Target, a bacterial DUF433 domain-containing protein: MSSAETTERVPIHTDADGVVRVASTRVTLDTIVAAFDAGATAEEIAQQYPSVALADVYSVITYYLRHQSDVCAYLQKRQQQAATVRQENERRFPPSGVRERLLARRR

Starting nanobody, numbered sequentially along the chain: EVQLLESGGGLVQPGGSLRLSCAASGFTFSRYAMSWVRQAPGKGPEWVSGILRVSGYTYYADSVKGRFTISRDNSKNTLYLQMNSLRAEDTAVYYCAKGSFTGNGPTIDYRGQGTLVTVSS

Computed backbone of the complex, before any changes:
């Protein structure tokens, strides 16, 4: 290994529909970032999404932290498009708000 | 235990402003993304705004973008929502929500009593 400097490729790529995915998996950048922002560790994320290697989870988190404004702009665009689809799906399937109301009633 | 205490609601005229606060305790506030969720009478809950675990990046529902500003002070364990140019459709109980990660993936938890915002002439 050279002592001068090294570079590593971030294991993300954009598919034909404009969706950023992790390594050669179907797991999206959205998924990793949402879990991390919800307070999950890289190890918990890798356990939940075992198709993604732990090293790739760390690399994606590092990329996110270094490019936070760009990644968040990308995720906002994705959420606007997904919100249209989610509104239709929520009509057919109960939203996560039912679970939050049950948690609030526990005390 | 996780506690979220919302305040700052009240009666305001259309075009007016309010600032909501959420005091958080029972968890490491700075580790979690936080959100505001509102529920208008007779309707289901609606996500309003979110802020990432490090202060700086924020995002908003289209219905409030440009009028509402979310912020946080990690040193005070407090989440804020500045609401400007209020409209009748903003009338709702507003809840502070904590990010959460479970076996079903990321979600939001809200468990406070909320704070009522009424926009009426």
């Amino acid at each position: 290994m050279s002592s001068a400097e090294t570079t590593e490729r971030v294991p993300i790529h954009t598919d034909a529909d404009g969706v950023v995915r992790v390594a050669s998996t179907r797991v999206t950048l959205d998924t990793i970032v949402a879990a991390f922002d919800a307070g999950a560790t890289a190890e918990e994320i890798a356990q939940q999404y075992p198709s993604v290697a732990l090293a790739d989870v760390y690399s994606v988190i590092t990329y996110y932290l270094r490019h936070q404004s760009d990644v968040c702009a990308y995720l906002q665009k994705r959420q606007q498009q997904a919100a249209t689809v989610r509104q239709e799906n929520e009509r057919r399937f109960p939203p996560s708000g039912v679970r939050e109301r049950l948690l609030a009633r526990r005390r | 235990e996780v506690q979220l205490l919302e305040s700052g609601g009240g009666l305001v005229q259309p075009g007016g402003s309010l600032r909501l606060s959420c005091a958080a305790s029972g968890f490491t506030f700075s580790r979690y993304a936080m959100s505001w969720v509102r529920q208008a009478p007779g309707k289901g809950p609606e996500w309003v705004s979110g802020i990432l675990r490090v202060s700086g990046y924020t995002y908003y529902a289209d219905s409030v973008k440009g009028r509402f500003t979310i912020s946080r002070d990690n040193s005070k364990n407090t989440l804020y929502l500045q609401m400007n140019s209020l409209r009748a459709e903003d009338t709702a109980v507003y809840y502070c929500a904590k990010g959460s990660f479970t076996g079903n993936g990321p979600t939001i938890d809200y468990r406070g009593q909320g704070t009522l915002v009424t926009v009426s002439s």

All structures and binding effects here are computed predictions, not experimental measurements.

## Design 1: L52W+R53Q

Binding-wise, the L52W+R53Q variant is predicted to be impaired. In the starting binder's CDR2, Leu52 rests against target Asp37, while Arg53 contacts target Phe36 and Asp37 and hydrogen-bonds to the Phe36 backbone. The variant cannot be placed reliably, so the added bulk, the lost charge or both could be responsible.

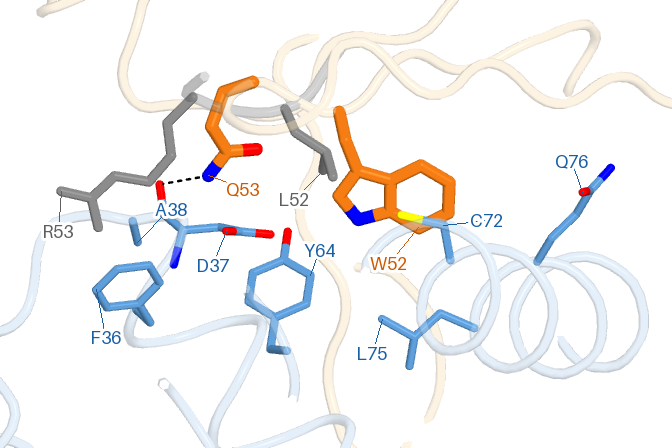
L52W+R53Q near target Phe36, Asp37 and Tyr64, with old side chains gray, new ones orange and target residues blue. These views use one predicted model apiece and draw its polar contacts as dashes; only those that persist from model to model count as bonds in the text.

## Design 2: R31G

Against the target, the R31G variant is predicted to perform worse than the starting design. Binder Arg31 in CDR1 hydrogen-bonds to the backbone of target Gly39. Glycine has no side chain to offer, which may explain why no clear binding mode emerges.

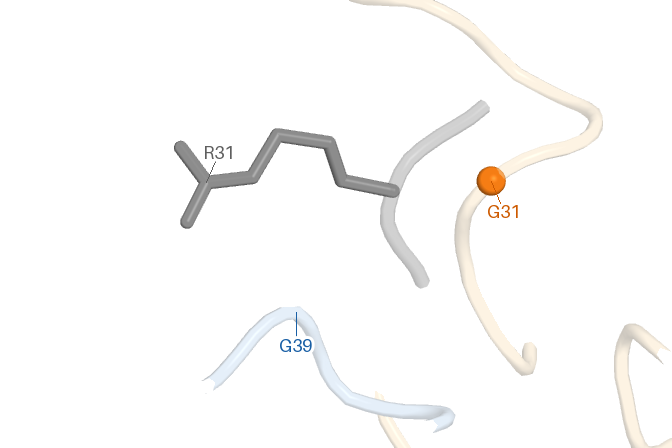
R31G beside target Gly39.

## Design 3: L52F+P106D+I108V

Binding is modelled for L52F+P106D+I108V, and the combination hurts it. Originally, binder Leu52 meets target Asp37, and in CDR3, Pro106 lies on target Ala34 and Ala35 while Ile108 grazes target Glu100. A carboxylate may suit that alanine patch poorly, but the variant's placement is uncertain and no mutation is isolated.

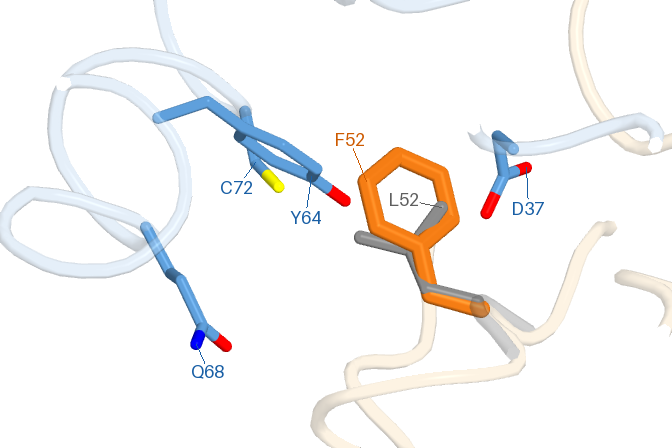
L52F with target Asp37, Tyr64, Gln68 and Cys72.

## Design 4: G103I

Versus the starting design, the G103I variant is predicted to be the weaker binder. The backbone of binder Gly103 hydrogen-bonds to target Gln48. A branched side chain could disturb this CDR3 geometry, though there is no dependable model of the new complex to confirm it.

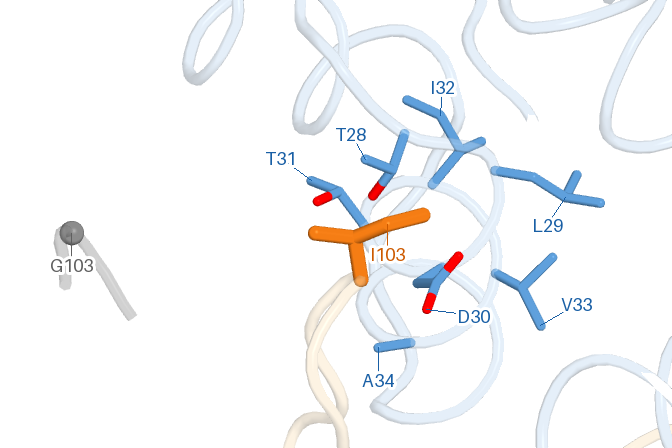
G103I laid onto the earlier design's pose, with target Thr28 through Ala34.

## Design 5: S100G

Following S100G, the complex is predicted to be less stable. Binder Ser100 only brushes target Ala38, and the variant has no well-defined position, so contacts explain little. Glycine may leave CDR3 too flexible.

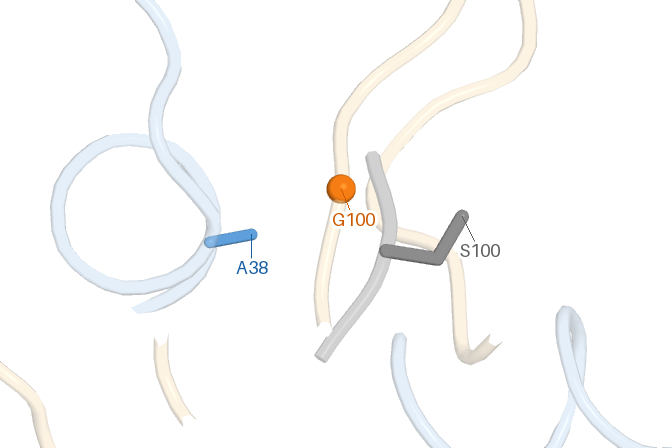
S100G beside target Ala38.

## Design 6: F101H

F101H in the binder's CDR3 is predicted to disfavor binding. Phe101 spreads across target Ala35, Ala40, Glu44, Gln48 and Tyr49, whereas the histidine variant finds no convincing fit. A smaller, more polar ring probably covers this patch less well. The starting sequence remains the best design so far.

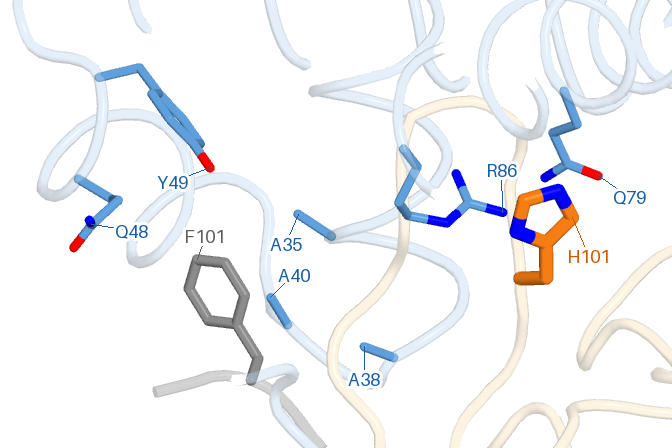
F101H laid onto the earlier design's pose, with target Ala35, Ala40, Gln48 and Tyr49.

## Design 7: L52N+G99A+P106V

Predicted binding of the L52N+G99A+P106V variant is improved. The binder shifts, and its Ala99 sits against target Ala38, which glycine only skimmed. Binder Val106 keeps proline's contacts with target Ala34 and Ala35 and also reaches Ala38. Binder Asn52 trades leucine's packing against target Asp37 for light contact with Asp37, Tyr64 and Cys72.

Better nonpolar coverage of the alanines is a plausible reason, although the individual contributions are not separated here. All three mutations are carried forward.

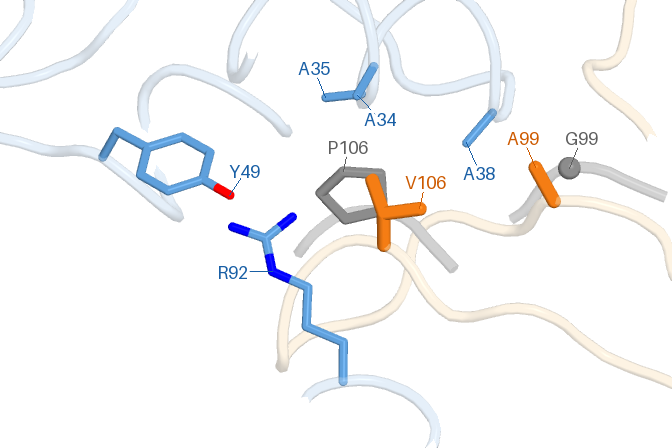
P106V and G99A with target Ala34, Ala35 and Ala38.

## Design 8: A99S+D109S

The A99S+D109S variant is predicted to perform worse than the best design so far. Binder Ser99 still meets target Ala38, and Ser109 reaches target Glu88, where the aspartate had no lasting partner. The binder moves, bringing its Tyr59 onto target Cys72. These added contacts do not explain the decline; a hydroxyl against a methyl group is one possible cost.

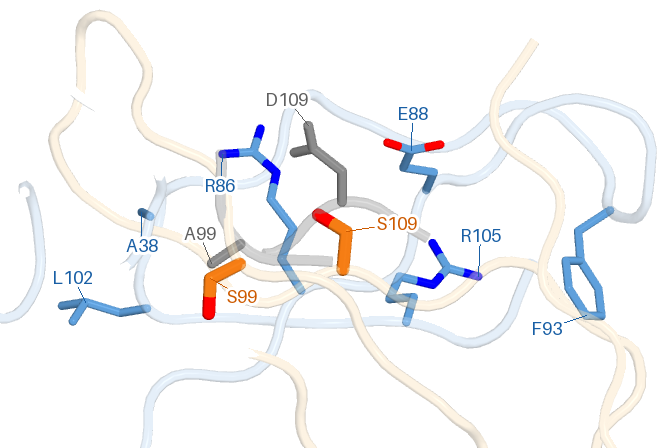
D109S and A99S with target Ala38, Arg86 and Glu88.

## Design 9: Y57R+F101Y+D109A

Binding is computed for Y57R+F101Y+D109A, and it suffers badly. Beforehand, binder Tyr57 lies on target Ser69 and Cys72, binder Phe101 covers target Ala35, Ala40, Glu44 and Gln48, and binder Asp109 makes no persistent contact. The variant has no trustworthy bound structure. Losing the ring at position 57 may matter, but any of the mutations could contribute.

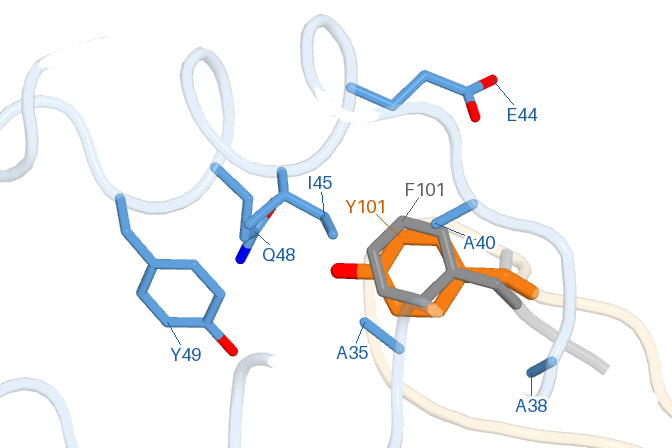
F101Y with target Ala35, Ala40, Glu44 and Gln48.

## Design 10: S100T+F101Y

Versus the best design so far, S100T+F101Y is predicted to give the stronger binder. Binder Thr100, like serine, only grazes target Ala38. Binder Tyr101 keeps the ring's contacts with target Ala35, Ala40 and Glu44, packs against Ala38 in place of Gln48, and gains a backbone-to-backbone hydrogen bond with Ala38. Binder Asn52 also settles onto target Cys72.

The pair may seat CDR3 better, and the result suggests that tyrosine alone does not account for design 9. Both mutations are kept.

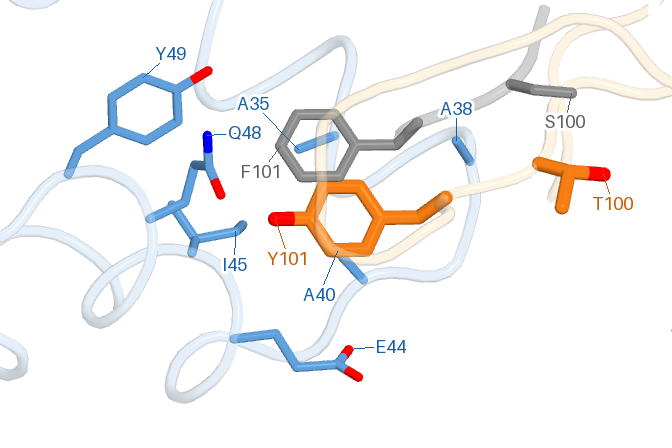
F101Y and S100T with target Ala35, Ala38, Ala40 and Glu44.

## Design 11: N52V

Following N52V, the modelled complex is far less stable. Binder Asn52 contacts target Cys72, but Val52 meets target Phe93 in a shifted pose. Binder Tyr101 loses its hydrogen bond to target Ala38 and its contact with Glu44, and binder Val106 leaves target Ala35. New hydrogen bonds from binder Arg53 to target Phe36 and binder Gly103 to target Gln48 apparently cannot make up for the disrupted CDR3 packing.

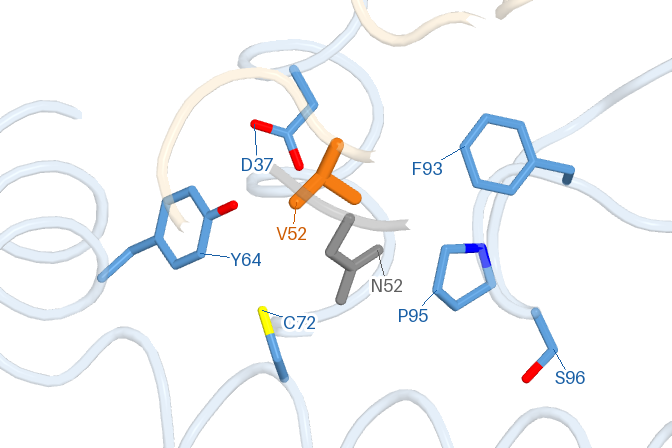
N52V with target Asp37, Tyr64, Cys72 and Phe93.

## Design 12: A33L

A33L in the binder's CDR1 is predicted to strongly disfavor binding. Leu33 keeps alanine's backbone hydrogen bond with target Asp37 and adds packing there, but the binder is displaced. The salt bridge between binder Arg53 and target Asp37 breaks, binder Asn52 leaves target Cys72, and binder Tyr101 leaves target Glu44. Leucine seems too large for this spot.

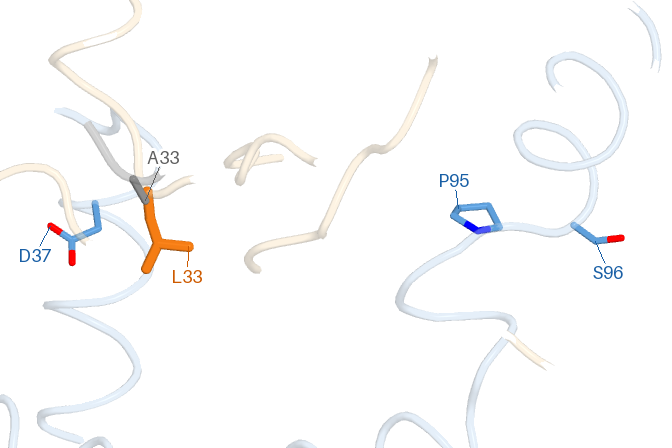
A33L with target Asp37, Pro95 and Ser96.

## Design 13: N104Q

Binding-wise, the N104Q variant is predicted to be essentially unchanged. Either amide at this CDR3 position makes only glancing contact with target Gln48, so the extra length appears to matter little. Binder Arg53 gains contact with target Tyr64 without evident benefit, and Asn104 stays in the binder.

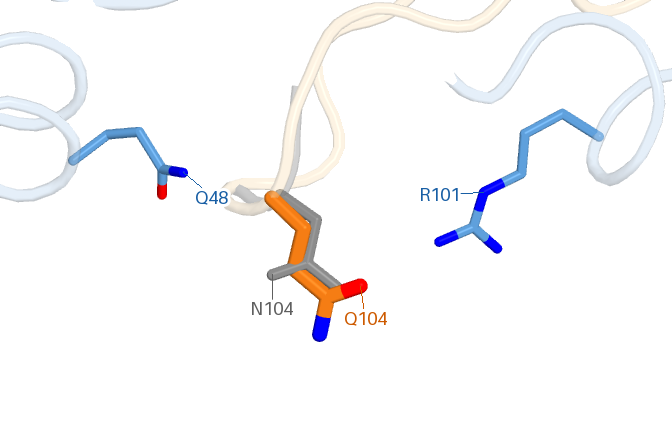
N104Q with target Gln48 and Arg101.

## Design 14: G50M

Against the target, the G50M variant is expected to perform worse than the best design so far. Binder Gly50 in CDR2 has no consistent partner, and methionine just reaches target Pro95. The pose changes and binder Asn52 comes off target Cys72, suggesting that the added bulk is hard to accommodate.

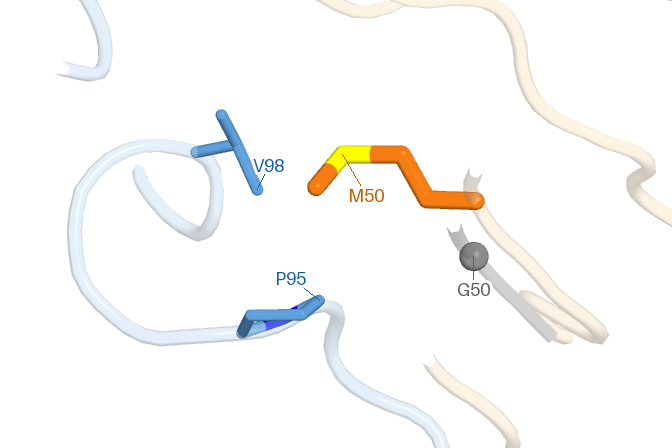
G50M with target Pro95 and Val98.

## Design 15: Y59L

Binding is modelled for Y59L, and the mutation helps it. Binder Tyr59 contacts target Gln76 and Gln79, while leucine keeps only Gln79. Nearby, binder Tyr57 leaves target Ser69 and gains Leu75 and Gln76, and binder Asn52 loosens from target Cys72. The smaller side chain may let Tyr57 lie better along this target helix. Y59L is carried forward.

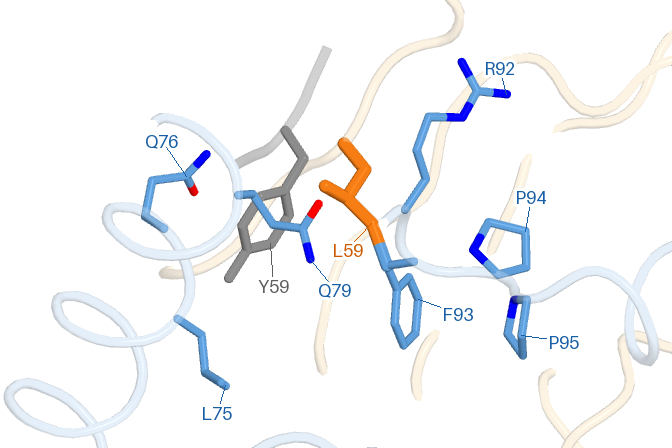
Y59L with target Leu75, Gln76 and Gln79.

## Design 16: N52L

Versus the best design so far, the N52L variant is predicted to be much the weaker binder. Binder Asn52 only lightly touches target Asp37, Tyr64 and Cys72, yet restoring the original leucine leaves no reliable binding mode. Together with N52V, this suggests that the partly polar site prefers a compact amide to a hydrocarbon side chain.

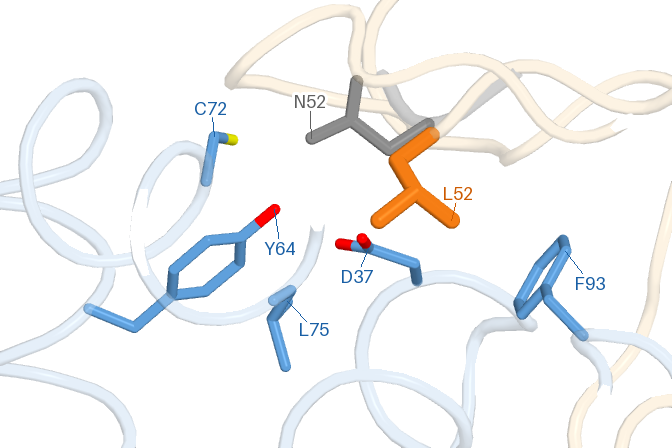
N52L laid onto the earlier design's pose, with target Asp37, Tyr64 and Cys72.

## Design 17: R31G

Following R31G, the complex is predicted to be about equally stable. Binder Arg31 now lies against target Phe36 and hydrogen-bonds to its backbone, whereas glycine merely skims Phe36 and Asp37. A new hydrogen bond from binder Asn52 to target Tyr64 may compensate. The contrast with design 2 suggests that the remodelled interface depends less on this arginine. The mutation is not adopted.

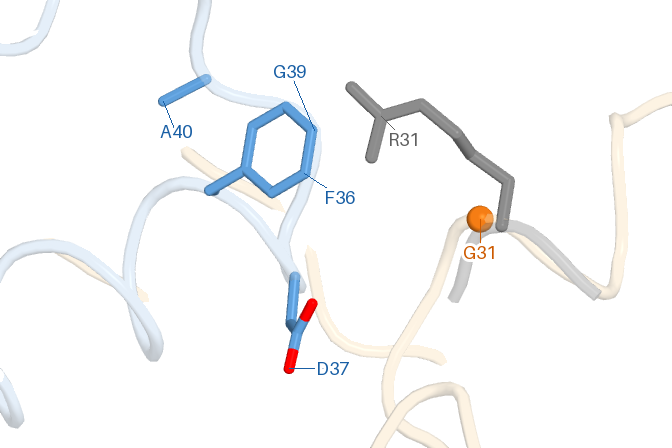
R31G with target Phe36, Asp37 and Gly39.

## The best design and what the predictions favor

The best design overall is design 15, which carries L52N+Y59L+G99A+S100T+F101Y+P106V. It is predicted to bind far better than the start, with moderate confidence in the modelled interface.

Final sequence: EVQLLESGGGLVQPGGSLRLSCAASGFTFSRYAMSWVRQAPGKGPEWVSGINRVSGYTLYADSVKGRFTISRDNSKNTLYLQMNSLRAEDTAVYYCAKATYTGNGVTIDYRGQGTLVTVSS

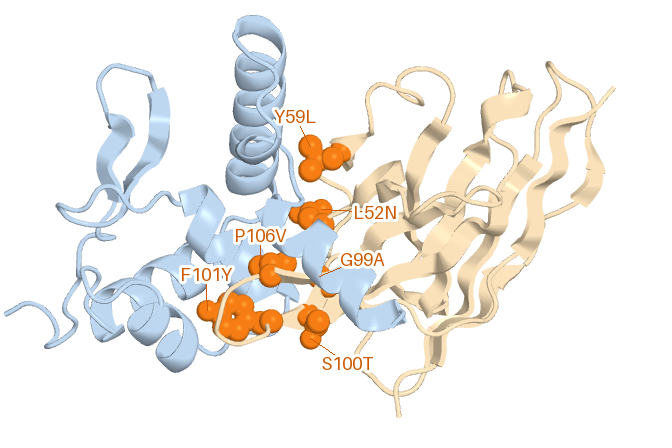
The final complex, with the target pale blue, the binder pale orange and side chains that differ from the start as orange spheres.

The predictions favor a CDR3 that covers target Ala35, Ala38 and Ala40. Compact nonpolar side chains, binder Ala99 and Val106, suit this methyl-rich surface. Binder position 101 favors a large aromatic ring: tyrosine, introduced together with Thr100, extends to target Glu44 and in the final model hydrogen-bonds to Gln48 and, through its backbone, to Ala38.

Around target Asp37, the favored binder has a small Ala33 making a backbone hydrogen bond, a positive Arg53 forming a salt bridge, and a compact, polar Asn52. Along the target helix from Cys72 to Gln79, it presents an aromatic Tyr57 beside the smaller Leu59. Further nonpolar contacts, untested on their own, pair binder Pro45, Trp47 and Ile108 with target Leu103, Pro94 and Val98, respectively.

In the binder, the predictions argue against hydrophobic residues at position 52, added bulk at 33, 50 or 103, glycine at 100 and histidine at 101. Glutamine at 104 is tolerated, while glycine at 31 is tolerated only in the improved background.